Client: The binder covers a patch of strands and connecting loops on a bacterial polyvinylalcohol dehydrogenase, possibly a single domain of the enzyme. The target sequence is: MVSHHGGYIIHDGHIYGNHNNGWACLKLDSGEVMWSEKGVGKGSLCYADGMLYTFSEKGGKVGLVTATPDRFEMNGEFSVQGSAQSWAHPVVTGGRLYLRYADNLYCYDVKAH

The starting design, an 80-residue minibinder, is: SSPEEERALRKILKRMKEVLRAQGIDVEAYKEEIESIKTLRESMRLFLKILQQNPEMQRSPEVAEFINEMMDALGKFMNN

Structure prediction before any mutation:
């Protein structure tokens, strides 16, 4: 399972990224805004197994958003240590999100979402 | 299109060329495609096409910033 940590993800004919101070999904062929919602606030994201892991640039929050154009569906939100700018390589594997911050590795259970 | 949307498109196209040049893309090879762009949607389509042809660009913070600028502009002027 591979994650990409950046400001956007292209998946199944759609782009997911920041829009205003939040998140949006746009259809690539038409530019149509499929949805646009604040969520945990703008920042960065990575993708794994049908889920967007959205990280607030303000820090401290991760929002789990289904990677679908049909609607904004946030499956969970939890507090984390650090911020998107401080993490090197977020990793999602085995139902867990691993974040590295200040010489520590933090592990968060995301399997229930 | 409105004068505000036309100004936004001109800014986006200028930024697109700057970002592409910074990534080592031969912008002149896309001159006709760029000159034919009349909407923000068309600018996004062209840029994403080039991104798919040059996957190393996906690692650039500058590219990510520009994509966010385009998404903001698209959201601002999408009324249909």
């Amino acid at each position: 399972m591979v994650s990409h940590h950046g400001g956007y993800i292209i998946h199944d004919g759609h782009i997911y990224g920041n829009h205003n101070n939040g998140w949006a999904c746009l259809k690539l062929d038409s530019g149509e805004v499929m949805w646009s919602e604040k969520g945990v606030g703008k920042g960065s994201l990575c993708y794994a197994d049908g889920m967007l892991y959205t990280f607030s640039e303000k820090g401290g929050k991760v929002g789990l958003v289904t990677a679908t154009p049909d609607r904004f569906e946030m499956n969970g939100e939890f507090s984390v240590q650090g911020s998107a700018q401080s993490w090197a390589h977020p990793v999602v594997t085995g139902g867990r999100l691993y974040l590295r911050y200040a010489d520590n590795l933090y592990c968060y259970d995301v399997k229930a979402h | 299109s409105s004068p505000e949307e036309e100004r936004a498109l001109r800014k986006i196209l200028k930024r697109m060329k700057e970002v592409l040049r910074a990534q080592g893309i031969d912008v002149e090879a896309y001159k006709e495609e760029i000159e034919s762009i009349k909407t923000l949607r068309e600018s996004m389509r062209l840029f994403l096409k080039i991104l798919q042809q040059n996957p190393e660009m996906q690692r650039s913070p500058e590219v990510a910033e520009f994509i966010n600028e385009m998404m903001d502009a698209l959201g601002k002027f999408m009324n249909n």

How do they meet?

Consultant: Mainly through binder helices 3 and 5, which lie across the target's Y8, I15, G17, A24, L26 and L28 and reach its loop residues N20 and S30. Every structure and outcome here is a model's prediction, untested by experiment.

Client: Does A64K make this a better binder?

Consultant: No, it is predicted to be a worse one. A64, in helix 5, rests against the target's Y8, and with lysine the model cannot place the binder reliably. A long, charged side chain probably fits poorly so close to that ring.

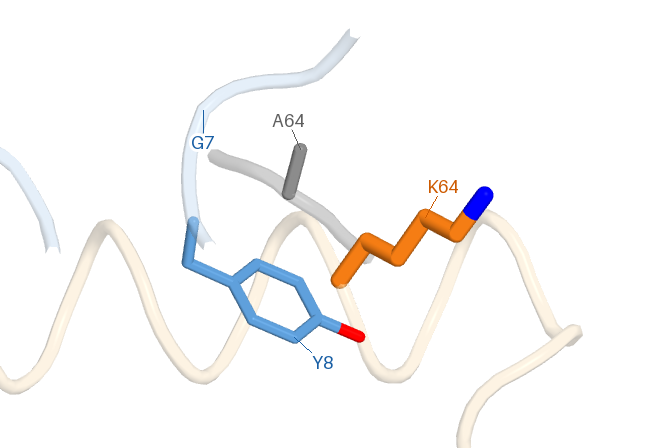
A64K beside target G7 and Y8, with the old side chain gray, the new one orange and target residues blue. These views use one predicted model apiece and draw its polar contacts as dashes; some don't hold up in repeat predictions, and the text doesn't count them.

Client: L48Y: keep or toss, binding-wise?

Consultant: Toss; predicted binding worsens. L48, in helix 3, nestles against the target's I15 and L28, while the mutant has no dependable docking position. Tyrosine's hydroxyl may be unwelcome among those nonpolar side chains.

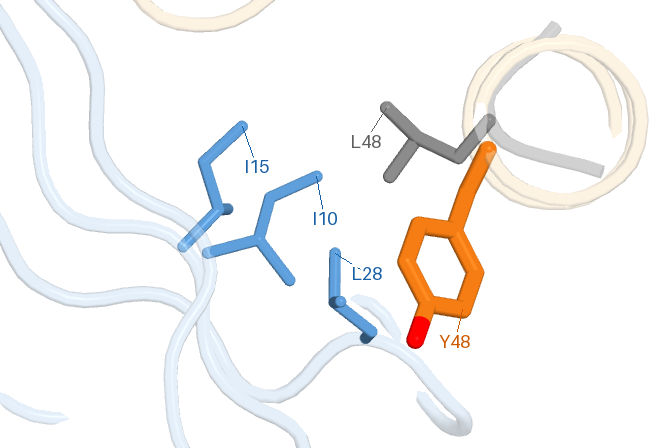
L48Y with target I10, I15 and L28.

Client: Is the D72E mutant going to bind the target worse?

Consultant: No, about equally in the prediction. Both acids hydrogen-bond from helix 5 to the backbone of the target's N20. The longer glutamate also touches target H19, to no evident benefit, so the starting design remains the current lead.

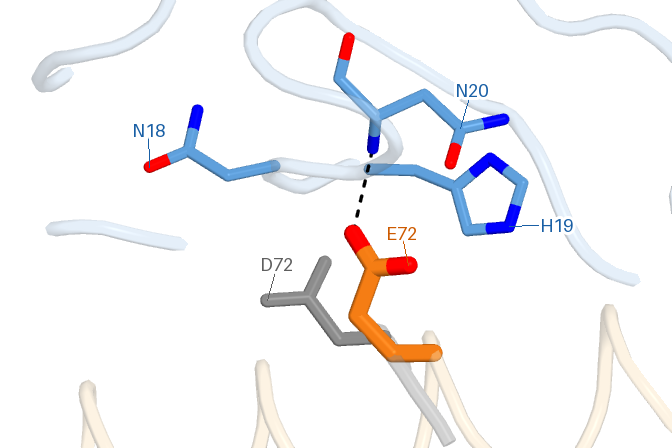
D72E with target N18, H19 and N20.

Client: After Q58Y/M71F, how well does this binder bind?

Consultant: Probably about as well as before, the model says, so neither is kept. In helix 4, Q58 only grazes the target's H4 and Y8, whereas tyrosine meets its I10. In helix 5, phenylalanine covers the same target residues as M71: I15, G17, A24 and L26. Binder R45 also gains contact with target D29. One large hydrophobe seems able to replace another at 71, at least in this pairing.

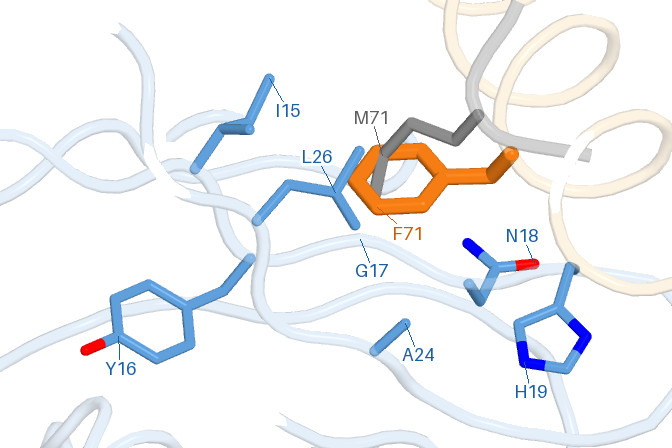
M71F with target I15, G17, A24, L26 and neighbors.

Client: True or false: the R45L/Q58T mutant binds less tightly than the current lead.

Consultant: True, it is predicted to bind less tightly. R45, in helix 3, just brushes the target's D29, and Q58 is similarly peripheral, yet the mutant's placement becomes uncertain. Losing a positive charge near an aspartate could matter, but such faint contacts explain little, and either substitution could be responsible.

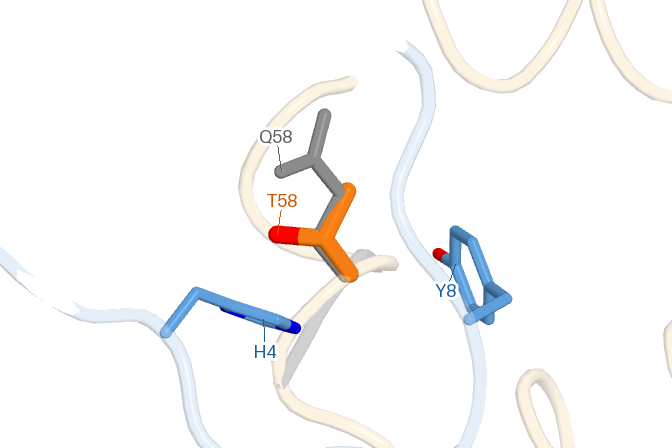
Q58T, laid onto the earlier design's pose, with target H4 and Y8.

Client: Does R45N/I67N make this a better binder?

Consultant: No, the prediction is for a worse one, with no reliable docked arrangement. The charge near target D29 goes again, and I67 in helix 5, which leans on target Y8, becomes polar. Asparagine is plausibly a poor cover for that ring, though the two effects cannot be separated.

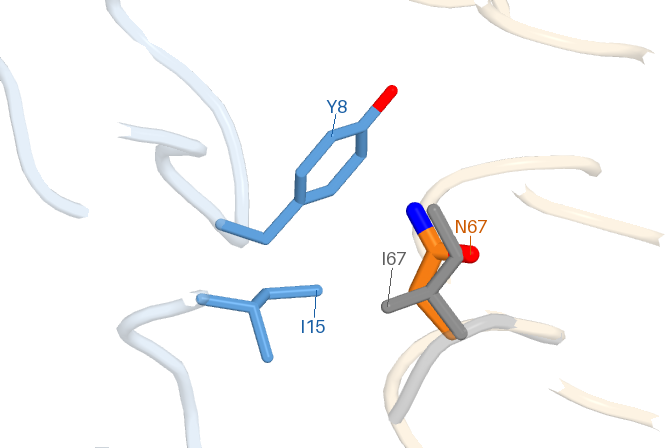
I67N, laid onto the earlier design's pose, with target Y8 and I15.

Client: G75V: keep or toss?

Consultant: Keep; predicted binding improves greatly, making this the current lead. G75, in helix 5, hardly reaches the target's H19 and V33. Valine sits against its H19 and S36, and binder D72 gains packing with target H19 and N20. The side chain probably fills a gap, and replacing flexible glycine may also steady the helix.

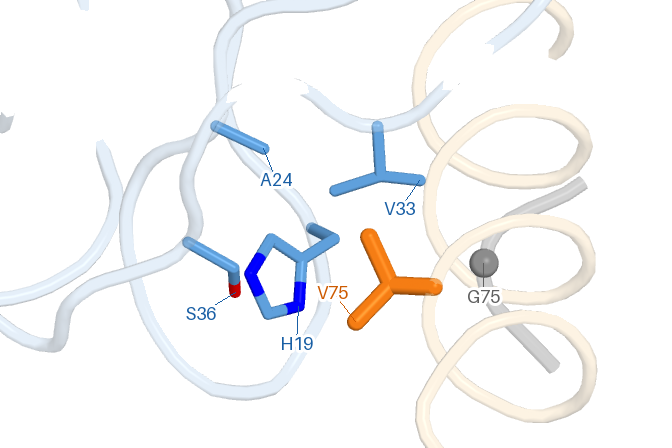
G75V with target H19, A24, V33 and S36.

Client: Is the M71N mutant going to bind worse?

Consultant: Yes, far worse by the prediction. In the current lead, M71 lies over the target's G17, A24 and L26; with asparagine, the model finds no trustworthy fit. Small glycine and alanine leave room for a large nonpolar partner, and a short amide likely leaves that space unfilled while burying polar atoms.

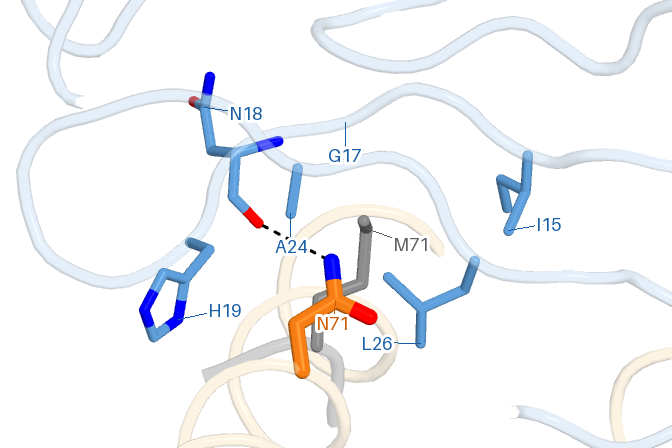
M71N with target I15, G17, A24, L26 and neighbors.

Client: After L74V/M78R, how well does it bind?

Consultant: Better than before in the model, so both join the current lead. L74, in helix 5, by now only skims the target's L26, G31 and V33, whereas valine settles against L26. In the following loop, arginine retains methionine's contact with target V33. Binder M44 also gains target L26, and binder L48 and M71 gain target I15. The helices may seat more snugly, but neither substitution can be credited alone.

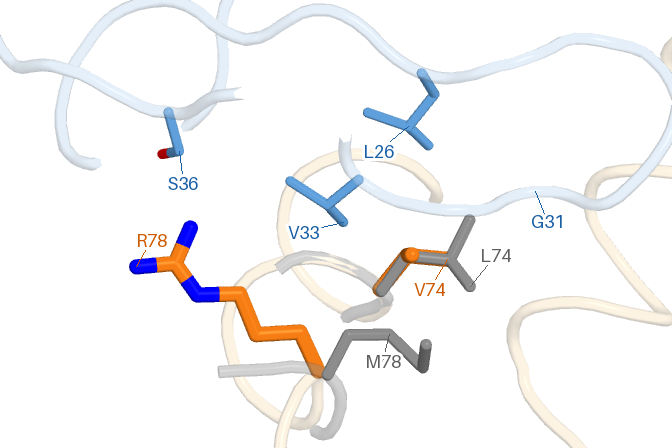
L74V/M78R with target L26, G31, V33 and S36.

Client: True or false: the R45K mutant binds less tightly than the current lead.

Consultant: False; predicted binding is roughly equal, and R45 stays. Arginine now lies against the target's D29. Lysine does too, adding a hydrogen bond to its backbone. Either long, positive side chain seems to suit that acidic spot.

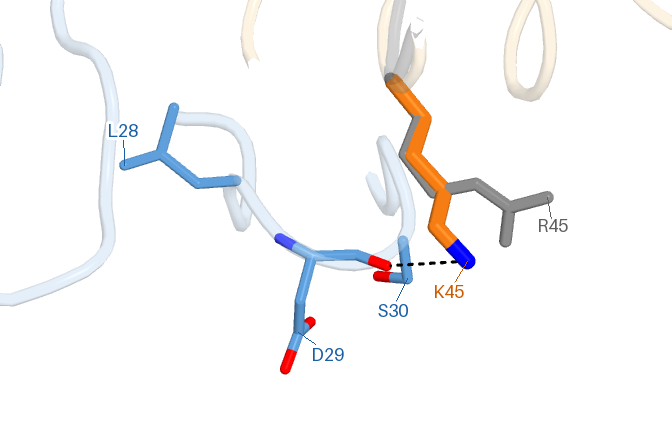
R45K with target L28, D29 and S30.

Client: Does L48W/D72H make this a better binder?

Consultant: No, it's predicted to be no different, so neither is kept. Tryptophan retains leucine's contact with target L28 but loses I15. Histidine still touches target H19 and N20, without aspartate's hydrogen bonds to N20. Elsewhere, binder M44 gains target L28 and G31, binder N68 hydrogen-bonds to target N18, and binder L51 leaves target Y8. Gains may offset losses. Since tryptophan is tolerated here, size alone is unlikely to explain L48Y.

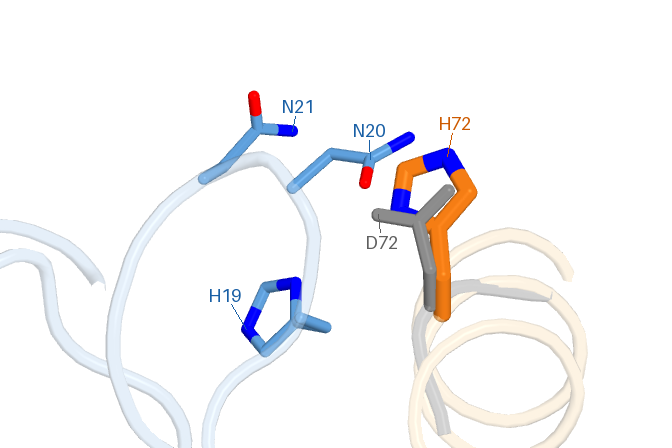
D72H with target H19, N20 and N21.

Client: R41E/Q52Y: keep or toss?

Consultant: Toss; modelled binding worsens. Both lie in helix 3. R41 meets the target's G31 and E32, while glutamate retains only G31. Q52 grazes target L28, and tyrosine makes no lasting contact. Repulsion from target E32 is a plausible cause, but the tyrosine may contribute.

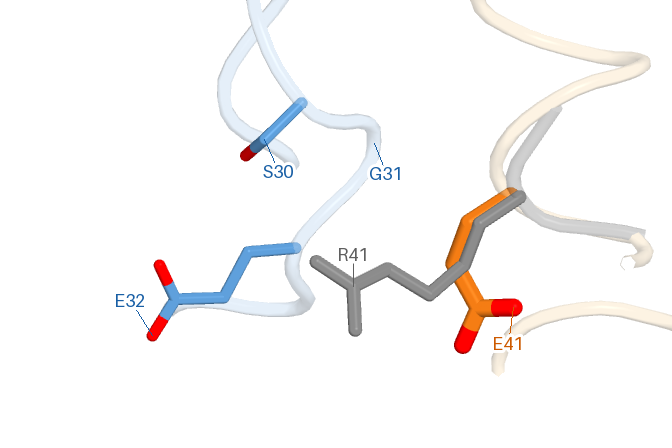
R41E with target S30, G31 and E32.

Client: Is the N68H/D72S mutant going to bind worse?

Consultant: No, better, according to the prediction, and it becomes the current lead. N68, in helix 5, makes only glancing contact with the target's G7, N18 and H19. Histidine hydrogen-bonds to target N18 and N20 and rests against N18 and H19. Serine retains aspartate's packing with N20 and the bond to its backbone, but loses the other N20 bond and the H19 contact. Binder M71 also loses target I15 and L26. The pair seems to suit this polar region better, though neither is tested alone.

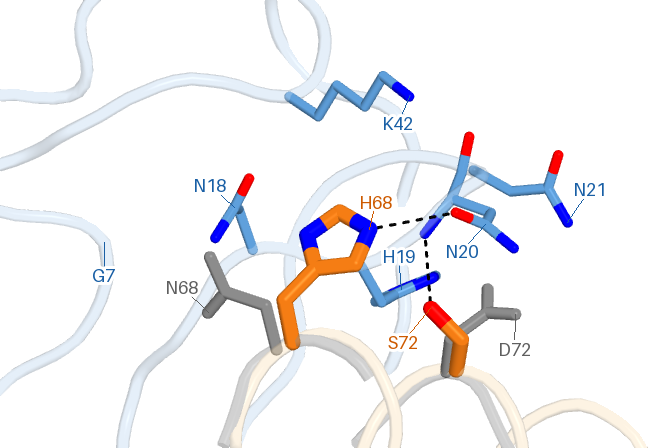
N68H/D72S with target N18, H19, N20 and neighbors.

Client: After A8V/Q52M, how well does it bind?

Consultant: About as well as before, the model suggests, so neither is carried forward. Binder position 8, in helix 1, stays clear of the target with either residue. Methionine turns Q52's faint touch on target L28 into packing with I10 and L28, but extra nonpolar contact there apparently adds little.

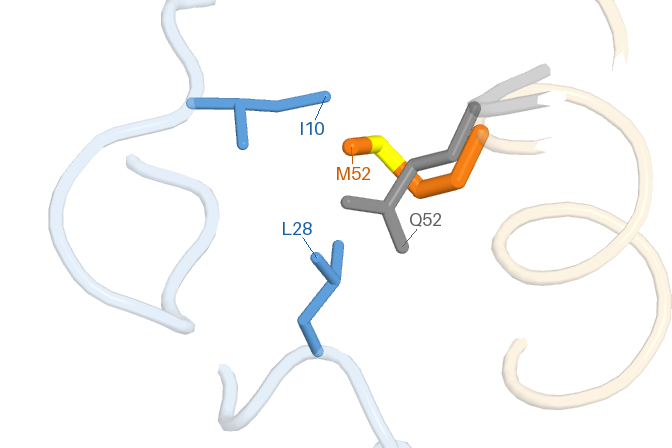
Q52M with target I10 and L28.

Client: True or false: the T39N/K49R mutant binds less tightly than the current lead.

Consultant: False; computed binding is roughly equal, and the current lead stands. Neither loop position 39 nor position 49 in helix 3 engages the target consistently, before or after, which probably explains it. Binder Q52 gains contact with target L28, without evident effect.

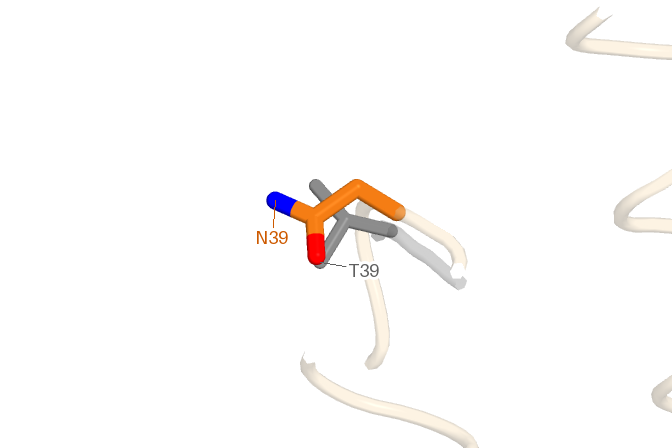
T39N, with no target residue close enough to be drawn.

Client: Does H68N/V75G make this a better binder?

Consultant: No, it is predicted to be a far worse one. Both positions revert to their starting residues. Asparagine touches target N18 and bonds to its backbone, but lacks histidine's reach to H19 and N20. Glycine loses target S36 and scarcely meets H19. Binder S72 also loses its packing with target N20, although binder M71 regains target L26. Given G75V's large effect alone, losing valine probably accounts for much of the drop; histidine's share is unknown.

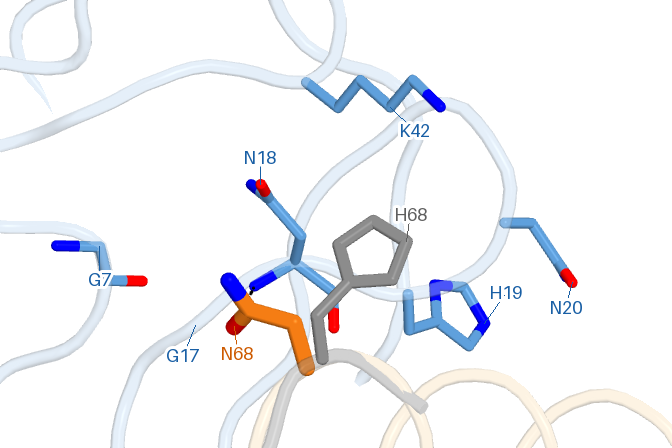
H68N with target N18, H19, N20 and neighbors.

Client: Which design comes out best overall?

Consultant: The one carrying N68H/D72S/L74V/G75V/M78R, predicted to bind far better than the start, with a confidently modelled interface. Its sequence is: SSPEEERALRKILKRMKEVLRAQGIDVEAYKEEIESIKTLRESMRLFLKILQQNPEMQRSPEVAEFIHEMMSAVVKFRNN

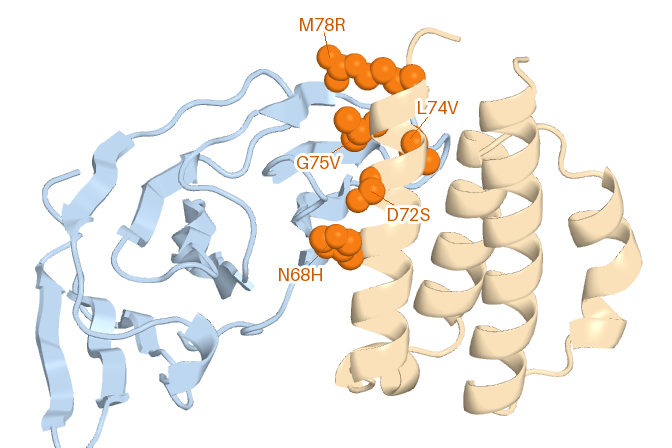
The whole final complex, target pale blue and binder pale orange, with side chains that differ from the start as orange spheres.

Client: So what does this target want from a binder?

Consultant: The predictions favor a nonpolar center with polar edges. The clearest preferences are valine rather than glycine at binder 75, against target H19 and S36, and a large hydrophobe at 71, over target G17 and A24. Nonpolar binder residues complete the center: M44 and V74 on target L26, L48 on target I15 and L28, and L51, A64 and I67 around target Y8.

At the edges, the predictions favor binder H68 with S72, hydrogen-bonding to target N18 and N20, and R78 by target V33, supported only together with V74. Positive side chains at 41 and 45 appear to suit target E32 and D29.

Avoid lysine at 64, tyrosine at 48 and asparagine at 71. On weaker evidence from paired substitutions, also avoid a polar residue at 67, an acid at 41 and losing the charge at 45.